Side-chain swaps in a minibinder against a Panacea domain-containing protein

The starting design was a 64-residue minibinder of four helices, modelled against a Panacea domain-containing protein from Pasteurellaceae, possibly a single domain of it. Every structure and effect described here was predicted, and none was measured.

Target sequence: MNNALLVAQYIIHICNERNIPITHLKLQKLLYFVQANFLFNTRQPCFNDKIIALPYGPVVESVFNHFRMRGVGASNLVDEETFDINNLQHIELIDETLDELANFDAFQLVDITHKQSPWRNAFNHATGSEITSTAIRDYFDE

Starting design: QLSAEEIARYFLEEEEREAGSGPEDFEEAFRPFLDAPSLEQMSPTLRRLLGREYIEAYDAARRQ

Here is the predicted structure of the unmutated complex.
């Protein structure tokens, strides 16, 4: 089990290495799709951090709180010994998600999530409602 | 504690500052797909993550 902040920092690192622009909004969308890819392929979440439905799509609340004051362009990644993504299969699933989606811009990714039931149902229930792992897995199993 | 509207404004302002752009038109999200390979050439992972609704919209737009 990973925590979302560690995954977020890995995503930022990989995007920087590939010269792919990354913003806080794009980071949030990529985290969501990483979680979706894990739930489909392993039946287990990548992280247990809460995902909530906001106007610009799913948001991982803990990561939002971390980066809102720091920005995603800072070089304050944890060192490699605290990069606790040492499971090769986990890294492969994260890398696969980035390979497919990291070149979309943030608003394209938002539009994709707006069309999908996990965000749509949670947001229509109440802004800020949790998007559960069960809702995500059920959608992507279809 | 920020409201949902304040968080939305934060993302909009951050995106404009970092990427130099804002949301001009969400409907233009289909434009990259109009230049992309056919649906049969998309990887299974990409098709799954895009989801049925987005793929159907993409396919409809290409028939134009």
């Amino acid at each position: 089990m990973n925590n979302a902040l560690l995954v977020a920092q890995y995503i930022i690192h990989i995007c920087n290495e590939r010269n792919i622009p990354i913003t806080h909004l794009k980071l949030q969308k990529l985290l969501y799709f990483v979680q979706a890819n894990f739930l489909f392929n392993t039946r287990q979440p990548c992280f247990n951090d809460k995902i909530i439905a906001l106007p610009y799509g799913p948001v991982v609340e803990s990561v939002f709180n971390h980066f809102r004051m720091r920005g995603v362009g800072a070089s304050n990644l944890v060192d490699e010994e605290t990069f606790d993504i040492n499971n090769l299969q986990h890294i492969e699933l994260i890398d696969e998600t980035l390979d497919e989606l990291a070149n979309f811009d943030a608003f394209q990714l938002v539009d994709i999530t707006h069309k999908q039931s996990p965000w749509r149902n949670a947001f229509n229930h109440a802004t800020g409602s949790e998007i559960t792992s069960t809702a995500i897995r059920d959608y992507f199993d279809e | 504690q920020l409201s949902a509207e304040e968080i939305a404004r934060y993302f909009l302002e951050e995106e404009e500052r970092e990427a130099g752009s804002g949301p001009e038109d969400f409907e233009e999200a289909f434009r990259p797909f109009l230049d992309a390979p056919s649906l049969e050439q998309m990887s299974p992972t990409l098709r799954r993550l895009l989801g049925r609704e987005y793929i159907e919209a993409y396919d409809a737009a290409r028939r134009q």

Binder helix 1 laid I7, Y10 and F11 against target F64, while Y10 and E15 hydrogen-bonded to target H24 and T23, respectively. Helix 2 set F26 against target Y56, F107 and V110, and the binder's F33 against target F104. Helix 3 ran past the target's acidic E96 and E100, with binder L49 and L50 resting on hydrophobic side chains and making backbone hydrogen bonds to target Q116. Helix 4 brought E53 and Y54 up to target K115.

Each mutant was made from the best design so far, called the working design, and compared with it. Swaps always name binder residues.

1. A8N and its predicted consequence for complex formation: a loss. Alanine in helix 1 had rested on the target's loop residues P55 and Y56, and asparagine met the same pair. The contacts did not explain the loss, though a larger, polar amide may have been costly to bury without a new hydrogen bond. Alanine was retained.

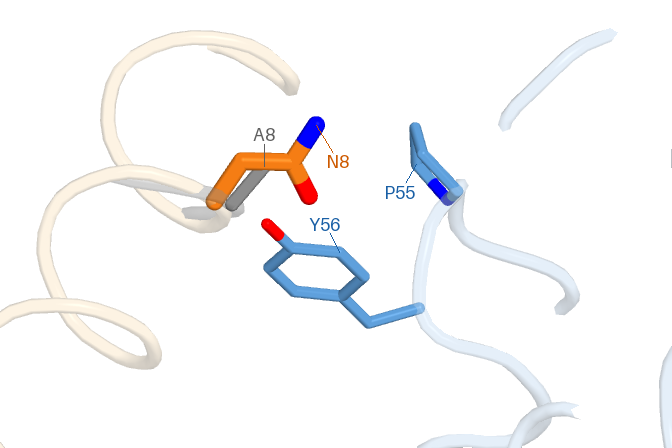
A8N beside target P55 and Y56, with the old side chain in gray, the new one in orange and the target's residues in blue. Throughout, dashed lines are the polar contacts of just the one model drawn; the text goes by what most predictions agree on, which may be fewer bonds.

2. Q1M, L2A and P32R: essentially no change in predicted binding. Position 1 had no lasting contact in either form. Shortening L2 gave up target F64 and left only a graze of R68, while R32 in helix 2 exchanged packing on target Q108 for a salt bridge with D105. The effects may have cancelled or each been small, and none of the swaps was kept.

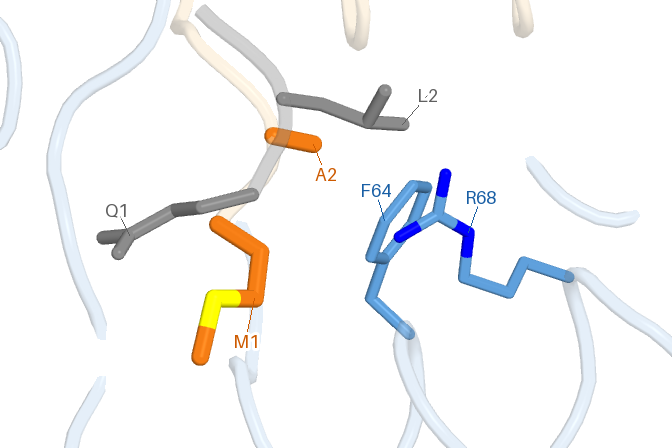
L2A and Q1M, shown with target F64 and R68.

3. L49F was predicted to be detrimental to binding, relative to the working design. Leucine in helix 3 had lain against target F33 and L101. Phenylalanine preserved these contacts and the backbone bond, and also reached target N37, T97 and E100, but binder A8 lost target P55 and binder A29 lost target Q108. The bulkier ring perhaps fitted only by shifting the rest of the binder. Leucine stayed.

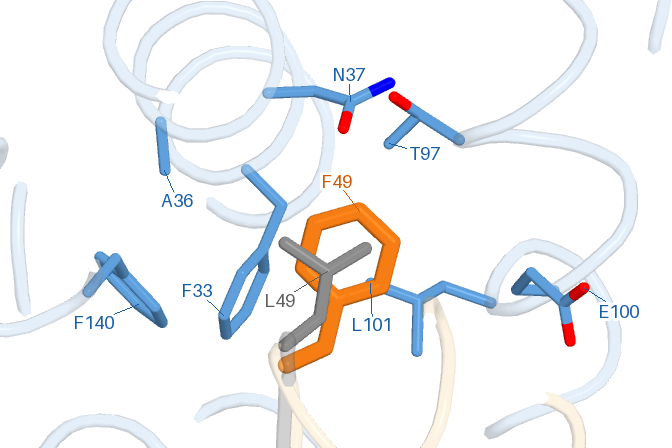
L49F among target F33, N37, T97, E100 and L101.

4. For A19R, P37Y and T45R together, modelled binding held. R19 in helix 1 rested on target P21 and T23, where alanine had only brushed T23, and loop position 37 remained without a stable partner. R45 in helix 3 replaced a hydrogen bond to target E96 with salt bridges to E96 and E100. The charges were complementary, yet the set brought no net benefit and was dropped.

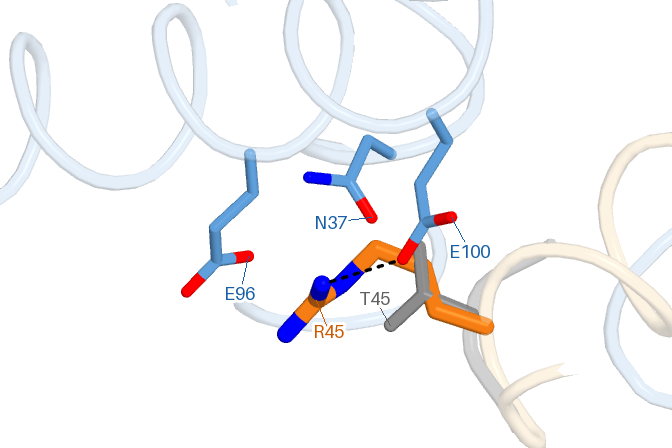
T45R with target N37, E96 and E100.

5. Here S21L raised predicted binding. Serine, in the loop between helices 1 and 2, had made no persistent contact, whereas leucine lay against target D105 and F107. Binder L12 and D25 also closed on target F107, and binder E14 met target H24. Covering the F107 ring with a nonpolar side chain was the likely source of the gain. L21 entered the working design.

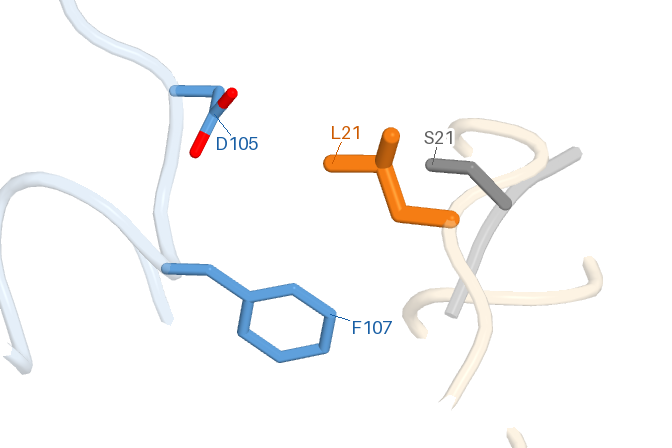
S21L beside target D105 and F107.

6. When F33I, L49I and L50M were introduced, much looser binding was predicted. Binder I33 still met target F104 and added Q108, I49 retained the partners of leucine, and M50 stayed on target I112 while adding a backbone bond to Y139. Binder E53 traded its hydrogen bond to target Y139 for a salt bridge with R120. So little contact was lost that altered side-chain shape was a plausible cause, though no single swap could be blamed. All were discarded.

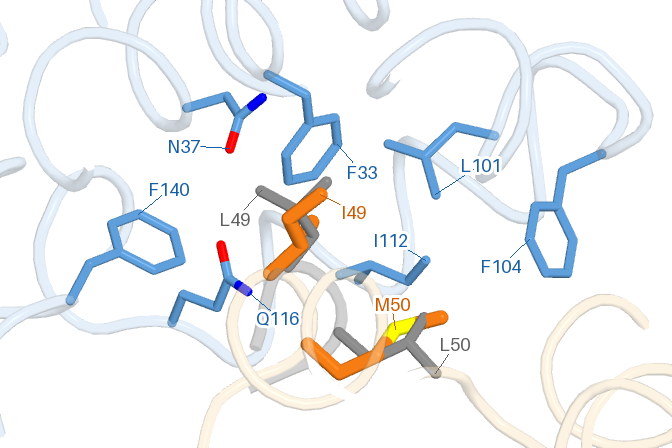
L49I and L50M with target F33, L101, F104, I112 and Q116.

7. P32R alone, and its computed effect on complex formation: a gain. Proline had no stable contact in the working design. Arginine formed a salt bridge with target D105 and a backbone hydrogen bond to Q108, and binder A29 settled back onto target Q108. The same swap had brought no net gain in mutant 2, where it came with other swaps and without L21, so the value of the charge pair may have depended on context. R32 was carried forward.

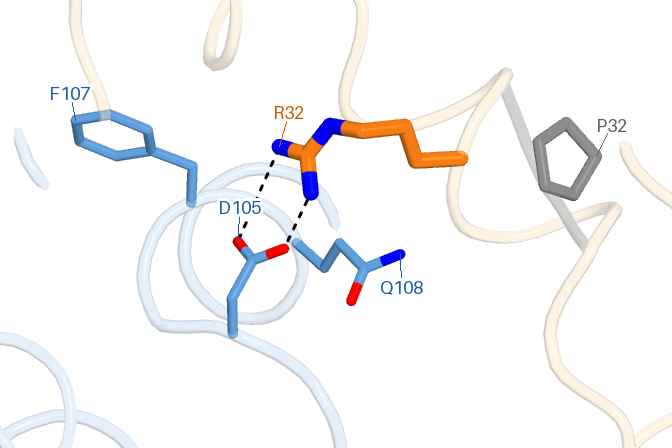
P32R near target D105, F107 and Q108, with the old binder laid onto the new pose.

8. E14H, R32Y and S38E: a far worse binder, by prediction. E14 in helix 1 had rested on target H24 and hydrogen-bonded to its backbone, and histidine did neither. Y32, being uncharged, lost the salt bridge to target D105 and only skimmed Q108, while loop position 38 stayed off the interface. Binder L21 also left target D105. Removing both polar anchors probably did the harm, in unknown shares, and the mutant was set aside.

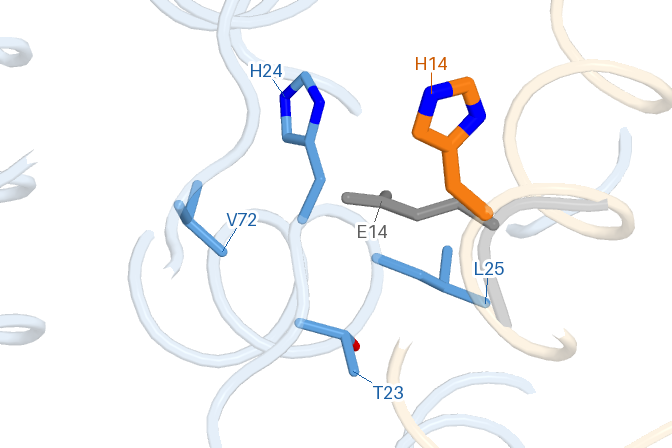
E14H with target T23, H24, L25 and V72.

9. Y10L, E15L and L49T were expected to be strongly detrimental to binding. L10 lost the tyrosine's hydrogen bond to target H24 and scarcely reached F64 and R68. L15 gave up the hydrogen bond to target T23 and moved onto L25 and Y56. T49 retained the contacts of leucine with a smaller, more polar side chain. The visible damage lay mostly in helix 1, but the swaps were not tested separately, and none was adopted.

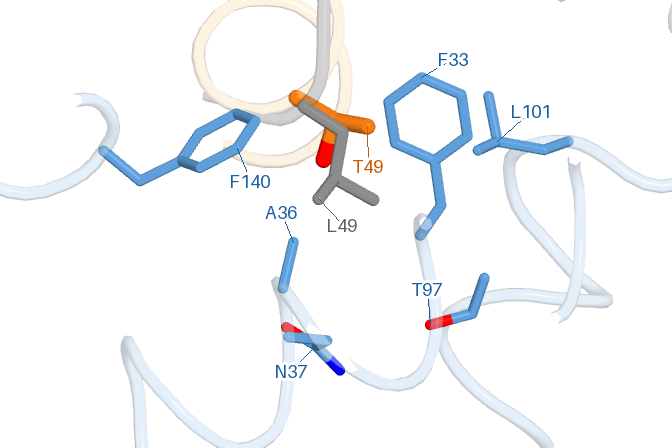
L49T among target F33, N37, T97 and L101.

10. With F11V, T45H and L49S, predicted binding worsened greatly. The mutant could not be placed reliably on the target, so its contacts could not be read. Binder F11 had been surrounded by target H24, L25, Q28, V59 and F64, T45 had bonded to target E96, and L49 had covered target F33 and L101. Shrinking two widely separated hydrophobic anchors may have loosened both ends of the interface. The working design stood.

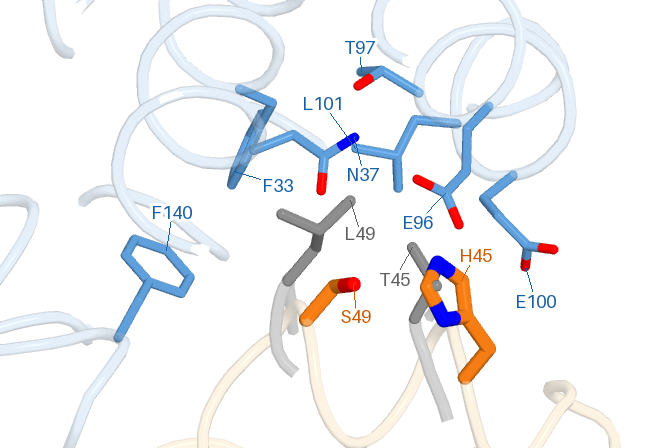
L49S and T45H, drawn with target F33, E96, E100 and L101.

11. Here L46H kept modelled binding steady. In the working design this helix 3 leucine touched only target E100, and histidine touched both E100 and F104. The site appeared to tolerate a more polar ring without profiting from it, so leucine remained.

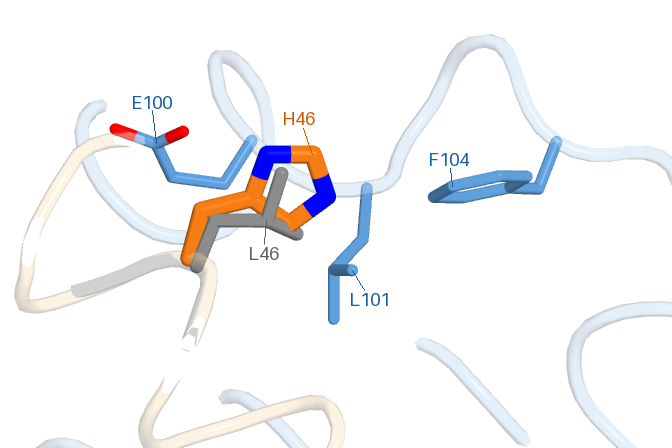
L46H beside target E100, L101 and F104.

12. Introducing L50Q gave much looser predicted binding. Leucine had pressed against target I112 and made a backbone hydrogen bond to Q116, and glutamine maintained neither interaction. A polar amide was presumably a poor partner for the hydrocarbon surface of isoleucine. The swap was rejected.

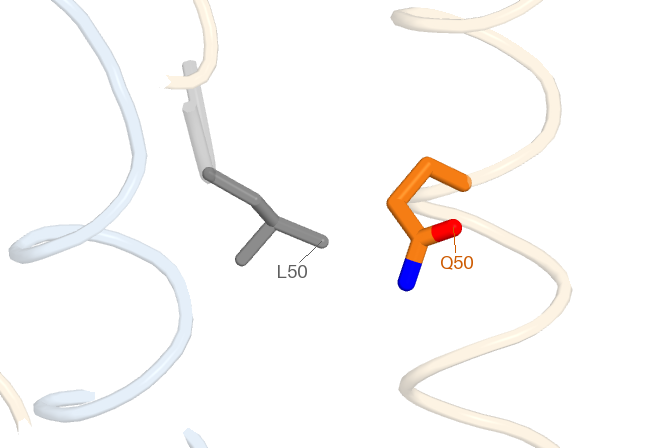
L50Q, with the old binder laid onto the new pose and no target residue near enough to draw.

13. L50K and its predicted consequence for the complex: a large loss. Lysine preserved the backbone bond to target Q116 but not the packing on I112, so that bond alone seemed insufficient. Together with L50Q, this pointed to a need for nonpolar contact at position 50. Even methionine, which kept that contact, had been part of a large loss in mutant 6, although alongside other swaps. Leucine stayed.

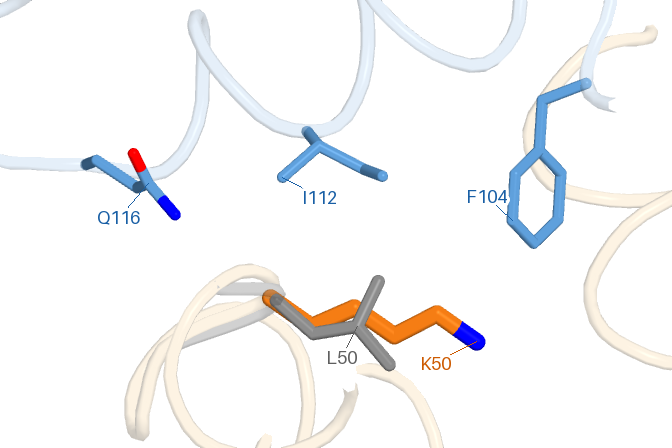
L50K with target F104, I112 and Q116.

14. A4M: no appreciable change in computed binding. Alanine, near the start of helix 1, had touched target P55, and the longer methionine reached L54 and T127 instead. One peripheral contact apparently stood in for another, and the swap was not kept.

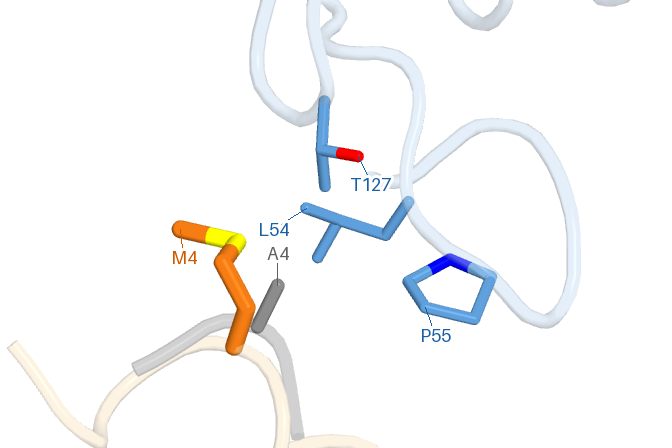
A4M beside target L54, P55 and T127.

15. L2N was predicted to be neutral for binding, relative to the working design. Leucine in the N-terminal loop had leaned on target F64 and R68, while asparagine found no regular partner. That packing seemed dispensable, perhaps because binder Y10 met the same two residues. The working design was unchanged.

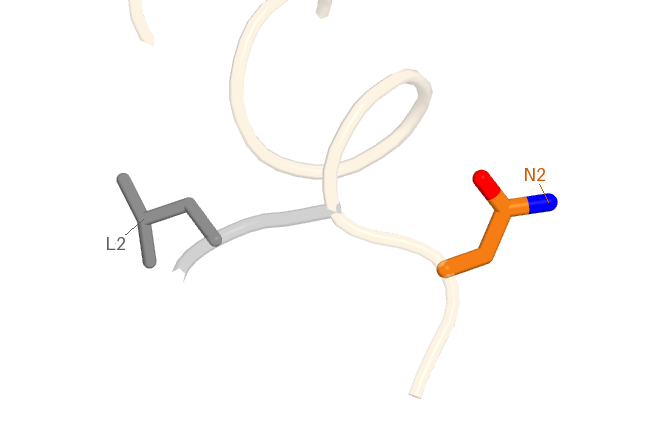
L2N, with the old binder superposed on the new pose and no target residue close enough to show.

16. In the case of A29Y, modelled binding worsened sharply. Alanine in helix 2 had nestled against target F107, Q108 and D111. Tyrosine gained target D105 and lost D111, while binder L21 came away from target D105 and F107, and binder D25 from target F107. The large ring probably crowded out the packing gained with S21L, and new helix 1 contacts with target T23 and L25 did not compensate. Alanine was retained.

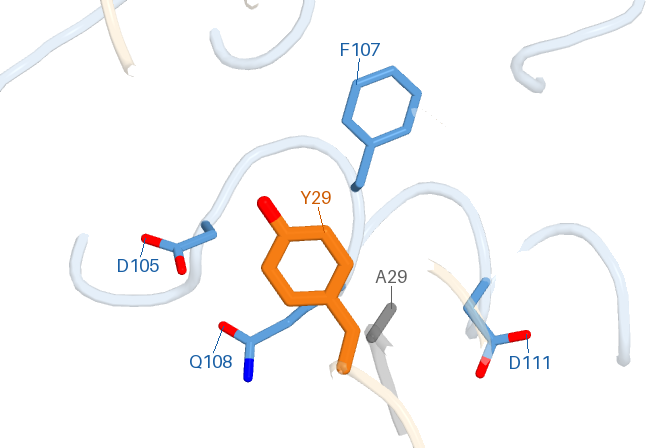
A29Y among target D105, F107, Q108 and D111.

17. Here A4P, P37Y and T45R raised predicted binding. P4 moved from target P55 to L54 and T127, near the start of a helix, where proline is often tolerated. Y37 gave a previously unengaged loop position an aromatic contact with target F104, and R45 turned a hydrogen bond to target E96 into salt bridges with E96 and E100. Binder A57 also reached target K115, while binder Y54 lost a hydrogen bond to target D111. No swap could take the credit alone: methionine at position 4 had met the same partners without benefit, and the other two swaps had appeared in the neutral mutant 4, where Y37 did not engage the target. All three were carried forward.

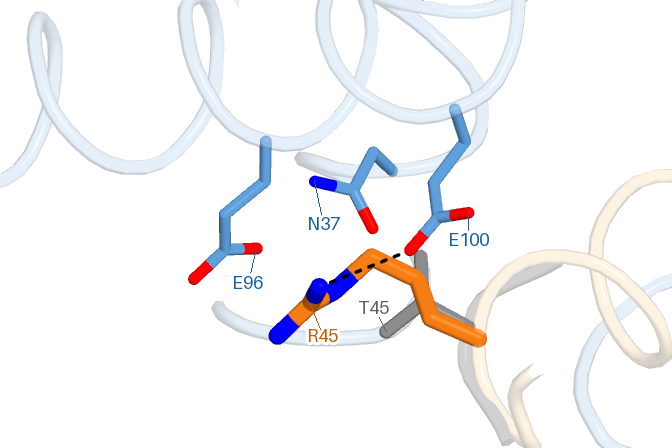
T45R shown against target N37, E96 and E100.

18. Once Y54I was introduced, far looser binding was computed. Tyrosine in helix 4 had spanned target D111, I112 and K115, and isoleucine reached only the latter two. Binder A29, L49 and A57 also lost target D111, F33 and K115, respectively. The broad ring seemed to help seat several helices in a way that a shorter, branched side chain could not. Tyrosine stayed.

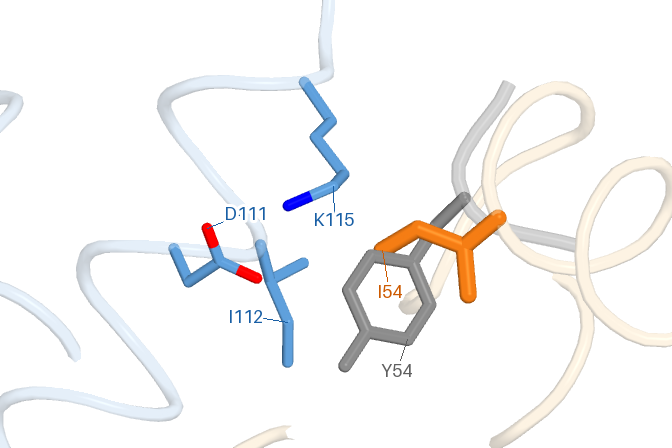
Y54I beside target D111, I112 and K115.

19. E18I: no real change in predicted binding. Glutamate in helix 1 had only grazed target T23, and isoleucine lay more fully against it. Extra nonpolar contact with this small, polar loop residue was apparently worth little, and the swap was not adopted.

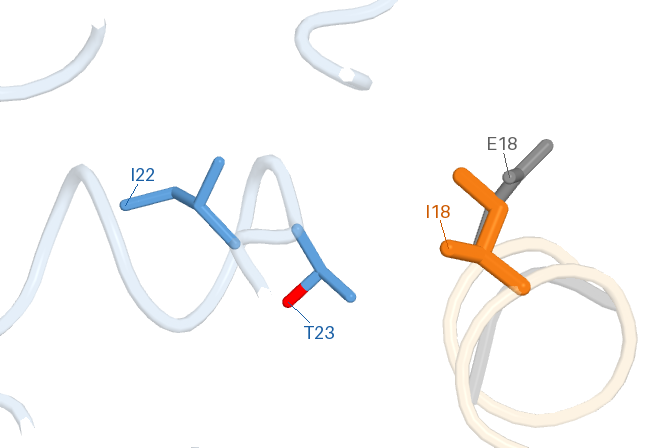
E18I with target I22 and T23.

The best design overall was mutant 17, which carried A4P, S21L, P32R, P37Y and T45R. It was predicted to bind far better than the starting design, and its interface was modelled with confidence.

Final design: QLSPEEIARYFLEEEEREAGLGPEDFEEAFRRFLDAYSLEQMSPRLRRLLGREYIEAYDAARRQ

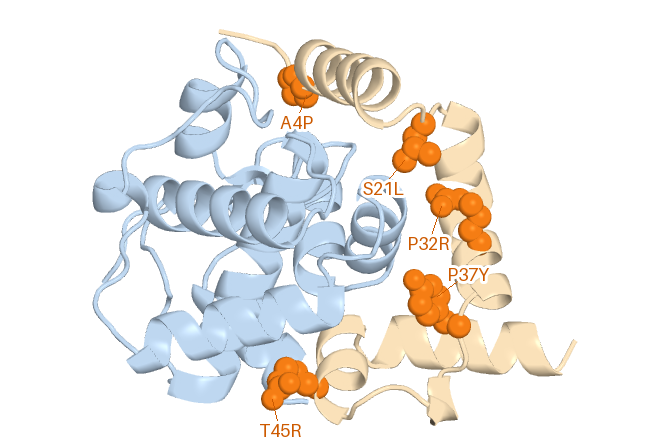
The whole final complex, with the target in pale blue, the binder in pale orange and the side chains that differ from the start as orange spheres.

The predictions favored a binder fitted closely around the target's surface from F104 to Q116. Single swaps gave the clearest evidence, supporting leucine at binder position 21 over target F107, arginine at 32 opposite target D105, a small residue at 29, leucine at 50 on target I112, and tyrosine at 54 across target D111, I112 and K115. They also favored alanine over asparagine at 8, and leucine over phenylalanine at 49.

Other preferences rested on combined swaps and were less certain. These were the aromatic Y10 and F11 over target H24 and F64, the hydrogen-bonding E14 and E15 at target H24 and T23, and the set of P4, Y37 and R45, the last facing the target's acidic E96 and E100. Binder positions 2, 18 and 46 tolerated the swaps tried. The predictions disfavored polar or charged residues at 50, large rings at 29 and 49, and loss of the ring at 54, and a side chain that touched more of the target was not necessarily an improvement.